Client: A tyrosine sits amid the helices that form this site on kinesin light chain from Rotaria, and I have a 69-residue minibinder to set against it.

Target: MGEYSKALSSYERSLEIQKIALPPNHPGFATSYHNIGLVYNNMGEYSKALSSYERSLEIQKIALPPNHPDLAASYNNIGSVYDDMGEYSKALPYYEKAQDIWKKALPTNHPHIALVKSNIDNVKKKM

Starting binder: MSAEEIKFIKFMEQQRRLLEELEEFLAEHEDSEKLSSESKEELKEIIKELAEALERINEEQIKKMRRRQ

A model of the two together, with the target as the first chain:
Amino acid sequence: MGEYSKALSSYERSLEIQKIALPPNHPGFATSYHNIGLVYNNMGEYSKALSSYERSLEIQKIALPPNHPDLAASYNNIGSVYDDMGEYSKALPYYEKAQDIWKKALPTNHPHIALVKSNIDNVKKKM
Amino acid sequence: MSAEEIKFIKFMEQQRRLLEELEEFLAEHEDSEKLSSESKEELKEIIKELAEALERINEEQIKKMRRRQ
Repeated sequence: MGEYSKALSSYERSLEIQKIALPPNHPGFATSYHNIGLVYNNMGEYSKALSSYERSLEIQKIALPPNHPDLAASYNNIGSVYDDMGEYSKALPYYEKAQDIWKKALPTNHPHIALVKSNIDNVKKKM
Repeated sequence: MSAEEIKFIKFMEQQRRLLEELEEFLAEHEDSEKLSSESKEELKEIIKELAEALERINEEQIKKMRRRQ
């Protein structure tokens, strides 16, 4: 618990420094918000995880092309939060969106495609 | 390896990737007039603190995994 809070503080302080030198919506800010979301999800702070992932996704949609694989990572992780909350009917469309993007962006045998297929299959079993 | 262990390993990989990006940012701006000396020094300290926190998170998780055996 305490080490996760230290990591969050470090990420937020580093983000404020980066904002001094980088333009608004720089893709590095999306990386920071994404990692903050990962930390919150590991802590079980699901609402804060979703808010952080949504902030990351907002920046990515401005900064990246529409089928960029990092967009799929964001969608997969939002799906994972709903999955961890037991909200499987909400998780499934996010996983499917991640799958659609990764199938377009990555080679057929890429581990992310196997990952998101596993996530979809597991959620469907729980439904 | 369990699904929980795989998820944690990927979590740590993502955190270490961000740490690397912060190090790259600092290196790119070392000669920059956009950041003060104090901001550069503060970022160096933040990177050190983050690396230490991440290692402690990893060590604690490894201890938990061993206790489940």

How do they meet?

Consultant: That tyrosine is the target's Tyr11, and both binder helices touch it. The first runs past target Asn35 and Leu38 toward Ala21, while the second follows the target helix from Ile17 back to Glu3. All structures and binding changes here are computed predictions, not laboratory measurements.

Client: What happens with isoleucine 46 to aspartate plus alanine 53 to aspartate?

Consultant: The mutant ranks far worse, with no reliable placement on the target, so the starting design stays. In the second helix, Ile46 lies against target Ser10, Arg13 and Ser14, and Ala53 grazes target Glu3, Lys6 and Ala7. Burying carboxylates there is probably costly, though neither substitution can be singled out.

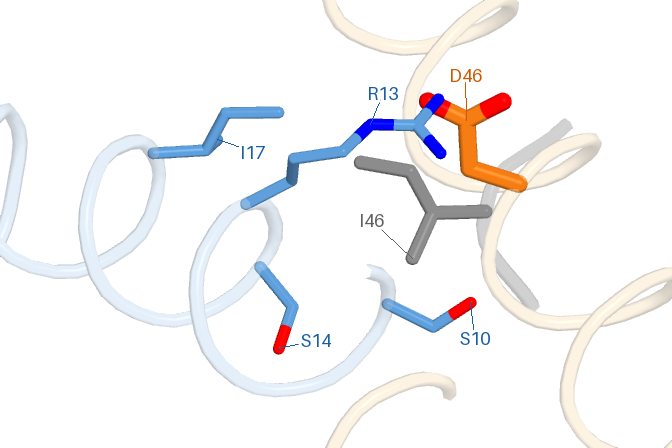
Isoleucine 46 to aspartate, overlaid on the earlier pose, with the old side chain gray, the new one orange, and target Ser10, Arg13, Ser14 and Ile17 blue. The close-ups each come from a single predicted structure, whose polar contacts are dashed; the discussion ignores those that don't recur across predictions.

Client: And phenylalanine 11 to glutamine with leucine 50 to serine?

Consultant: That is predicted to impair binding severely, again leaving no trustworthy pose. The first helix's Phe11 covers target Tyr4, Leu38, Val39 and Asn42, and the second helix's Leu50 covers target Ala7, Ser10 and Tyr11. Polar replacements presumably sacrifice hydrophobic packing at one or both patches.

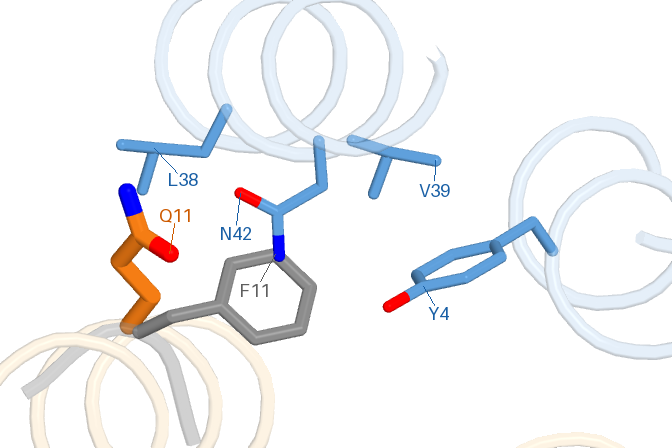
Phenylalanine 11 to glutamine, overlaid on the earlier pose, beside target Tyr4, Leu38, Val39 and Asn42.

Client: What about glutamine 14 to alanine?

Consultant: It ranks better and is carried forward. This first-helix position trades packing against target Leu38 for a backbone hydrogen bond to target Asn35. Alanine is small and favors helices, which may let the binder settle closer.

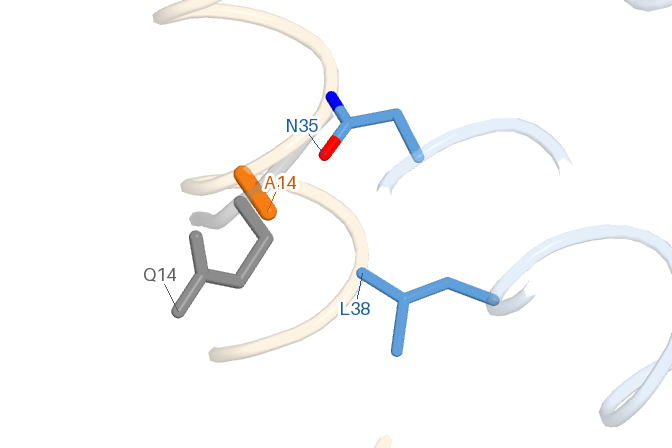
Glutamine 14 to alanine, with target Asn35 and Leu38.

Client: Building on that, serine 39 to threonine?

Consultant: The substitution is predicted to be neutral and is left behind. Serine, in the second helix, only brushes target Ile17 and Ile20. Threonine, with its extra methyl, rests on Ile17, but binder Ile46 loses target Ser14.

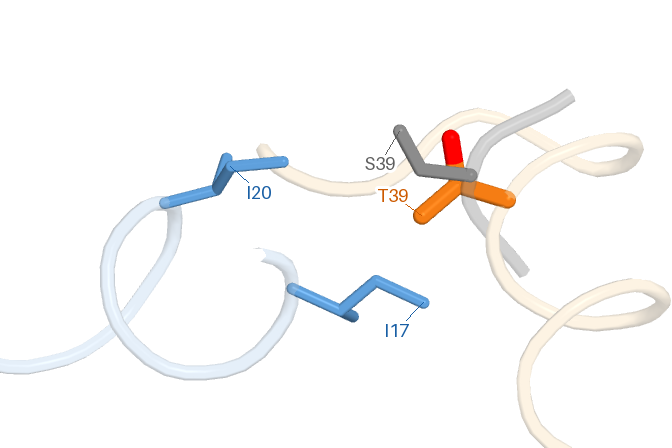
Serine 39 to threonine, near target Ile17 and Ile20.

Client: Alanine 3 to proline?

Consultant: It ranks about the same, so alanine stays. Neither residue makes lasting contact with the target, and proline is often tolerated at the start of a helix.

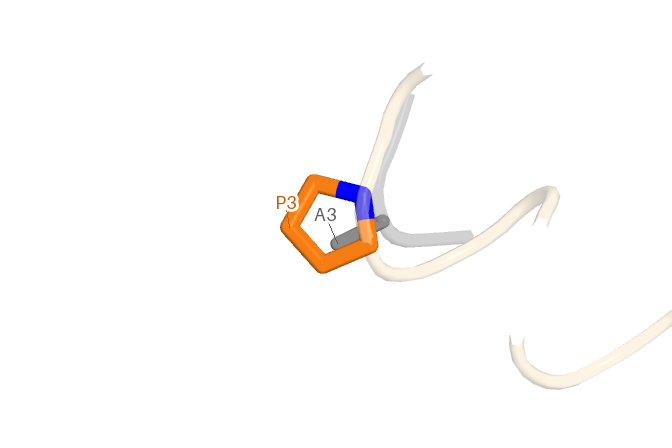
Alanine 3 to proline, with no target residue close enough to draw.

Client: How does phenylalanine 25 to isoleucine fare?

Consultant: It is predicted to impair binding. Late in the first helix, Phe25 spans target Gln18, Ala21 and Leu22, whereas the shorter isoleucine misses Ala21. Binder Leu43 also loses target Ser14. Binder His29 picks up Ala21 and binder Glu42 forms a salt bridge with target Arg13, apparently without compensating.

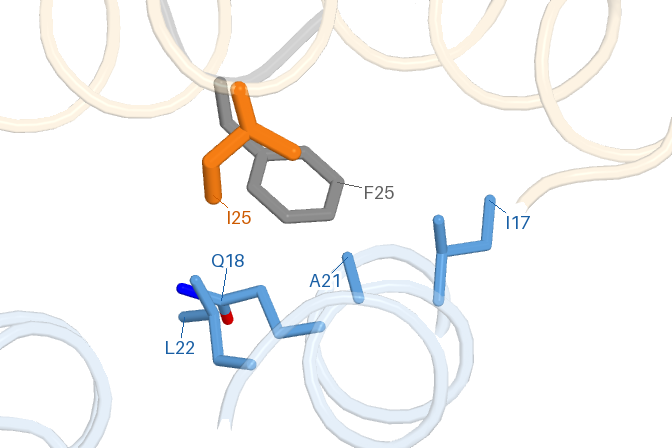
Phenylalanine 25 to isoleucine, with target Ile17, Gln18, Ala21 and Leu22.

Client: Arginine 17 to lysine?

Consultant: Predicted binding is essentially unchanged, and arginine stays. This first-helix position keeps its positive charge, and neither side chain holds the target steadily here. Binder Glu21 slips off target Thr31 at no evident cost.

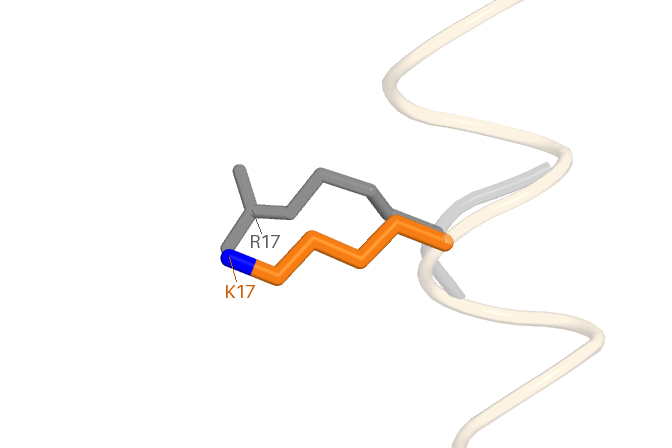
Arginine 17 to lysine, with no target residue within drawing range.

Client: What does lysine 10 to methionine do?

Consultant: It ranks level with the best design so far and is not kept. Lysine has no stable partner, while methionine reaches from the first helix to target His112 and Leu115. Binder Lys7 also gains a hydrogen bond to target Ser80, and binder Glu42 pairs with target Arg13. Extra contacts need not mean a better rank.

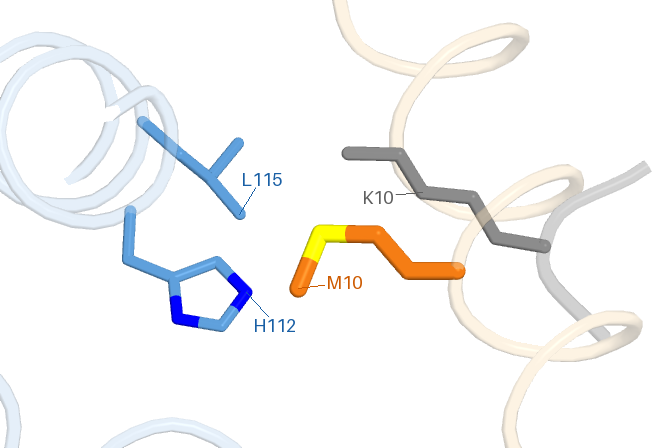
Lysine 10 to methionine, beside target His112 and Leu115.

Client: Histidine 29 to valine together with leucine 50 to histidine?

Consultant: The pair is predicted to be strongly deleterious. His29, ending the first helix, only skims target Ala21 and Leu22, and valine loses that touch. His50 keeps target Ala7 and Tyr11 but drops Ser10. A rigid, polar ring may fit leucine's space poorly, although this mutant cannot separate the two substitutions.

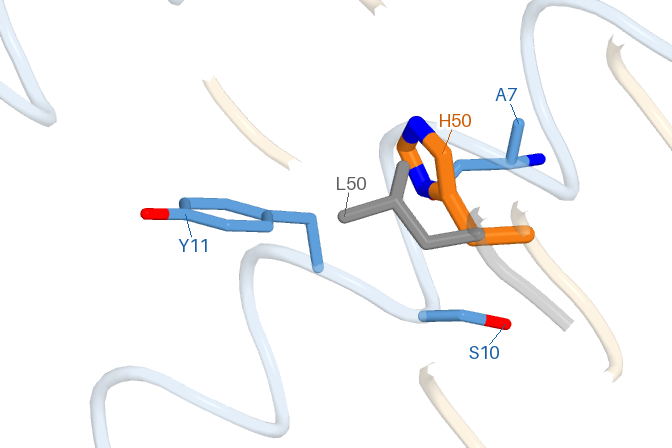
Leucine 50 to histidine, with target Ala7, Ser10 and Tyr11.

Client: Suppose lysine 10 to methionine is combined with serine 39 to threonine?

Consultant: Together they are predicted to be neutral, as each is alone, and neither is adopted. Met10 again meets target His112 and Leu115, and Thr39 meets target Ile17. Binder Arg17 gains a salt bridge to target Asp70, while binder Ile46 again loses target Ser14.

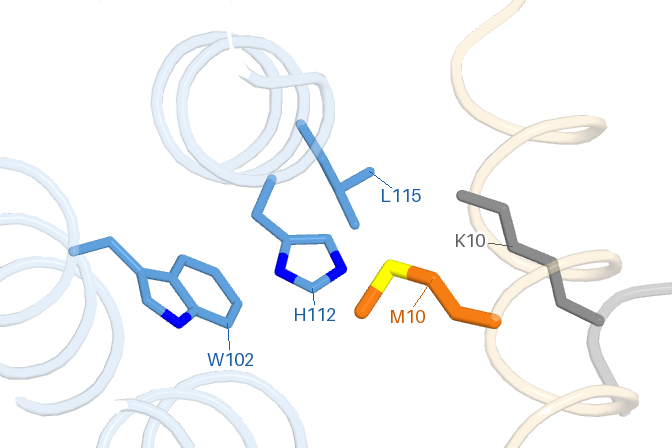
Lysine 10 to methionine, near target Trp102, His112 and Leu115.

Client: Leucine 18 to histidine?

Consultant: The rank hardly moves, so leucine remains. From the middle of the first helix, both residues contact target Tyr11, Thr31, Ser32 and Asn35. Those partners all carry polar groups, which may explain why histidine is tolerated.

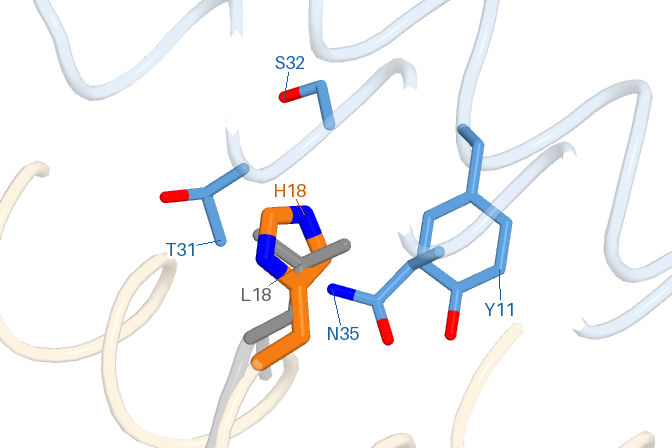
Leucine 18 to histidine, among target Tyr11, Thr31, Ser32 and Asn35.

Client: And phenylalanine 25 to tyrosine?

Consultant: That mutant ranks worse. Tyrosine retains target Gln18 and Leu22 but, like isoleucine, loses Ala21, and binder Glu21 leaves target Thr31. The added hydroxyl may shift the ring, so being aromatic seems insufficient here.

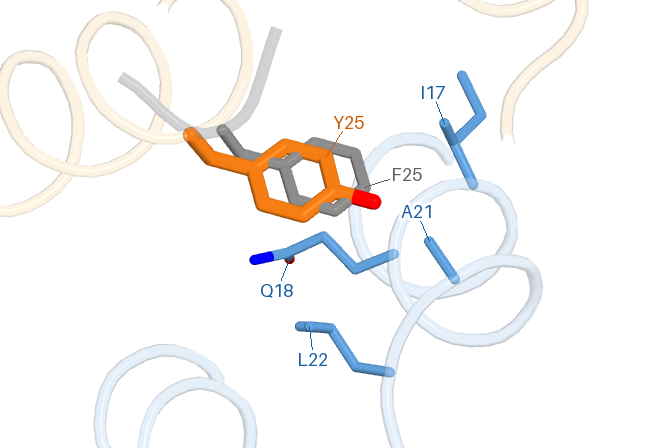
Phenylalanine 25 to tyrosine, with target Ile17, Gln18, Ala21 and Leu22.

Client: What about arginine 56 to leucine?

Consultant: It is predicted to be neutral and is set aside. Arg56, in the second helix, forms a salt bridge with target Glu3 but sits near the like charge of target Lys6. Leucine still leans on Glu3, and losing both attraction and repulsion may roughly cancel.

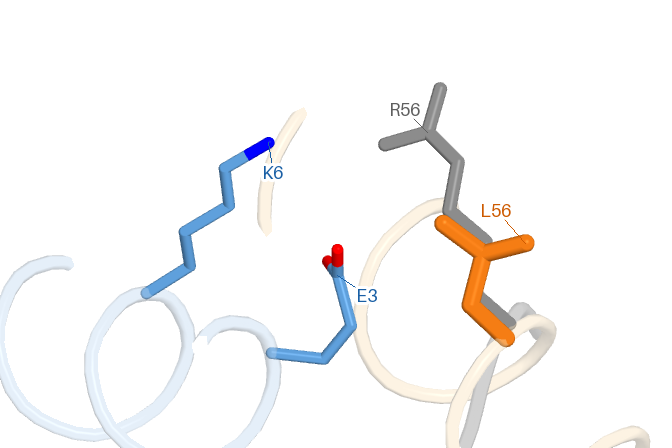
Arginine 56 to leucine, beside target Glu3 and Lys6.

Client: Glutamate 21 to asparagine with lysine 34 to serine?

Consultant: This ranks about the same, leaving the best design so far in place. Position 21, in the first helix, loosens its hold on target Thr31, and position 34, in the loop, does likewise on target Ala21. Neither contact looks essential, though a salt bridge from binder Glu42 to target Arg13 may offset the losses.

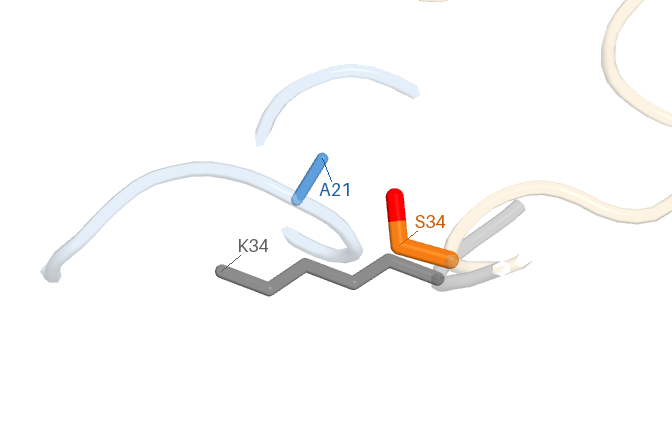
Lysine 34 to serine, next to target Ala21.

Client: Lysine 34 to leucine with leucine 50 to histidine?

Consultant: The mutant ranks far worse. Leu34 only grazes target Ile20 and Ala21, and His50 scarcely reaches target Ala7 and Tyr11. The first helix's contacts also rearrange, with binder Gln15 losing its hydrogen bond to Tyr11. Histidine 50 is common to two large predicted losses, making it the likely cause, though it never appears alone.

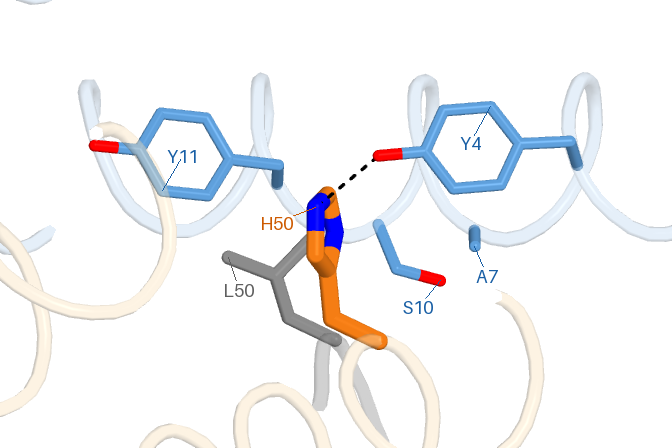
Leucine 50 to histidine, with target Tyr4, Ala7, Ser10 and Tyr11.

Client: Phenylalanine 11 to methionine with leucine 18 to valine?

Consultant: The pair is predicted to improve binding, and both join Ala14 in the best design so far. Met11 only brushes target Leu38 and Asn42, while Val18 keeps target Tyr11, Thr31 and Asn35 but releases Ser32. Binder Gln15 loses its hydrogen bond to Tyr11, yet binder Ile6 gains target Leu115, and binder Lys10 gains target His112 and Leu115. Smaller side chains may let the first helix reseat, but neither substitution can take the credit alone.

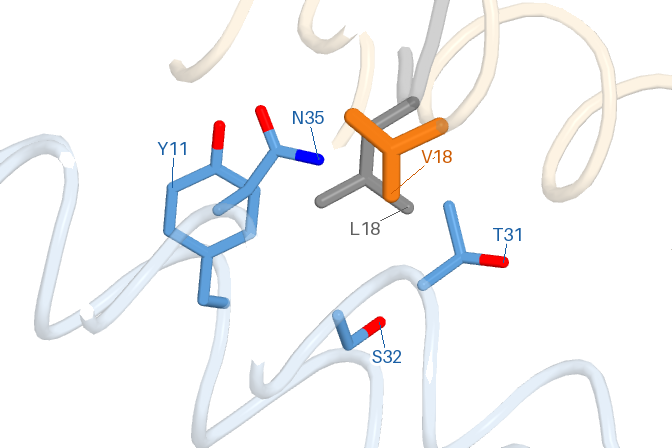
Leucine 18 to valine, among target Tyr11, Thr31, Ser32 and Asn35.

Client: From there, arginine 56 to lysine?

Consultant: Predicted binding stays about level, so arginine is retained. Lysine touches target Glu3 without the salt bridge or the close approach to target Lys6. As with leucine, that bridge appears dispensable.

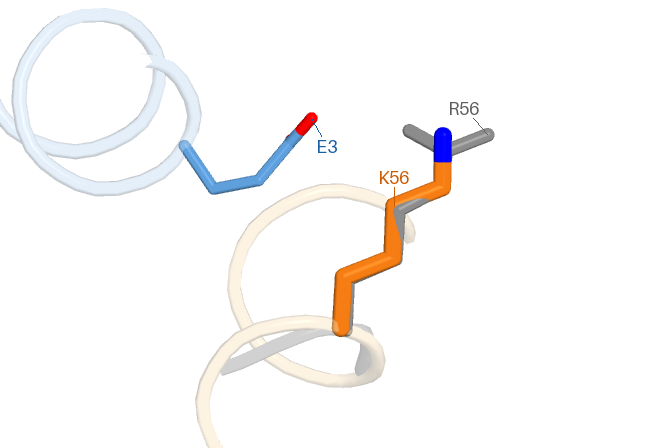
Arginine 56 to lysine, beside target Glu3.

Client: Lysine 10 to leucine plus alanine 14 to threonine?

Consultant: The combination is predicted to be neutral and is not carried forward. Thr14 keeps the backbone bond to target Asn35, adds another hydrogen bond to it, and contacts target His34. Leu10 loses target Leu115 and most of its contact with His112, so a gain and a loss may balance.

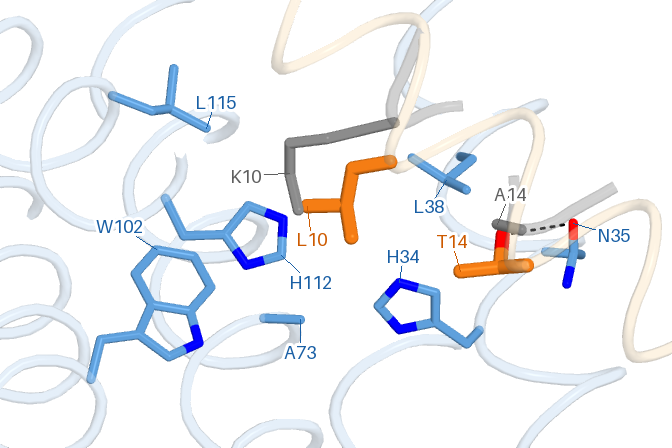
Alanine 14 to threonine and lysine 10 to leucine, with target residues including His34, Asn35, His112 and Leu115.

Client: And phenylalanine 25 to leucine?

Consultant: It ranks about the same, and phenylalanine stays. Leucine preserves the contacts with target Gln18, Ala21 and Leu22. Since isoleucine and tyrosine both miss Ala21, covering that whole patch may matter more than having a ring, although those mutants come from an earlier design.

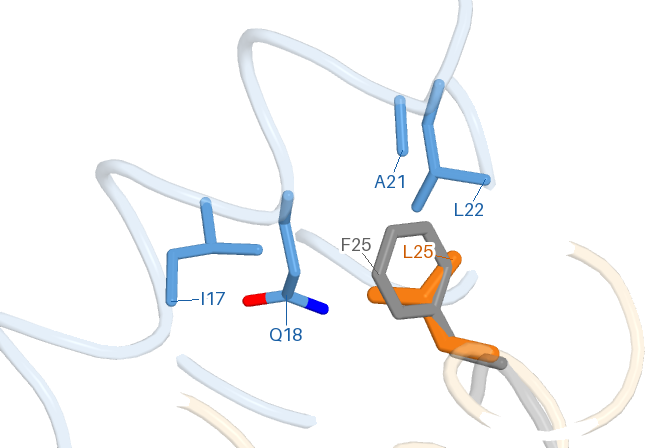
Phenylalanine 25 to leucine, with target Ile17, Gln18, Ala21 and Leu22.

Client: Which design comes out best overall?

Consultant: The one carrying glutamine 14 to alanine, phenylalanine 11 to methionine and leucine 18 to valine. It ranks far better than the start, and its interface is predicted with confidence.

Final binder: MSAEEIKFIKMMEAQRRVLEELEEFLAEHEDSEKLSSESKEELKEIIKELAEALERINEEQIKKMRRRQ

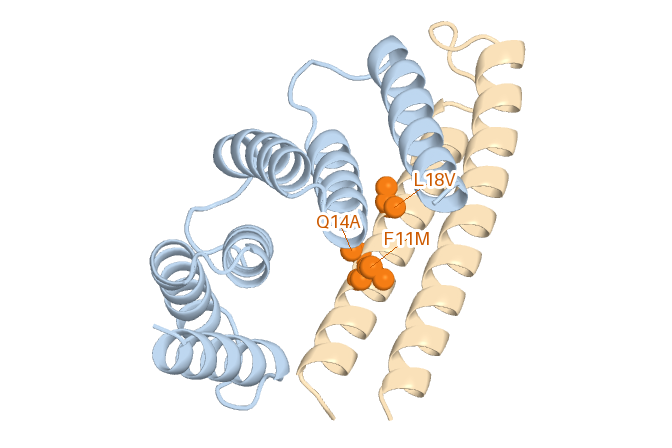
The whole final complex, with the target pale blue, the binder pale orange and the side chains that differ from the start as orange spheres.

Client: So what does this target want from a binder?

Consultant: On the binder's second helix, the predictions favor a nonpolar face: Leu50 against target Ala7, Ser10 and Tyr11, flanked by binder Ile46 and Ala53. On the first helix, they favor a small residue at 14 beside target Asn35, methionine at 11 together with valine at 18, and phenylalanine or leucine at 25 across target Gln18, Ala21 and Leu22. Around that core, binder Lys7, Arg17 and Glu49 form modelled salt bridges with target Asp84, Asp70 and Arg13, respectively.

Added packing at binder positions 10 and 39 brings no predicted gain, and position 56 need not be charged. The predictions argue against isoleucine or tyrosine at 25 and, on the evidence of paired substitutions only, against aspartates at 46 and 53 or a polar residue in place of Leu50.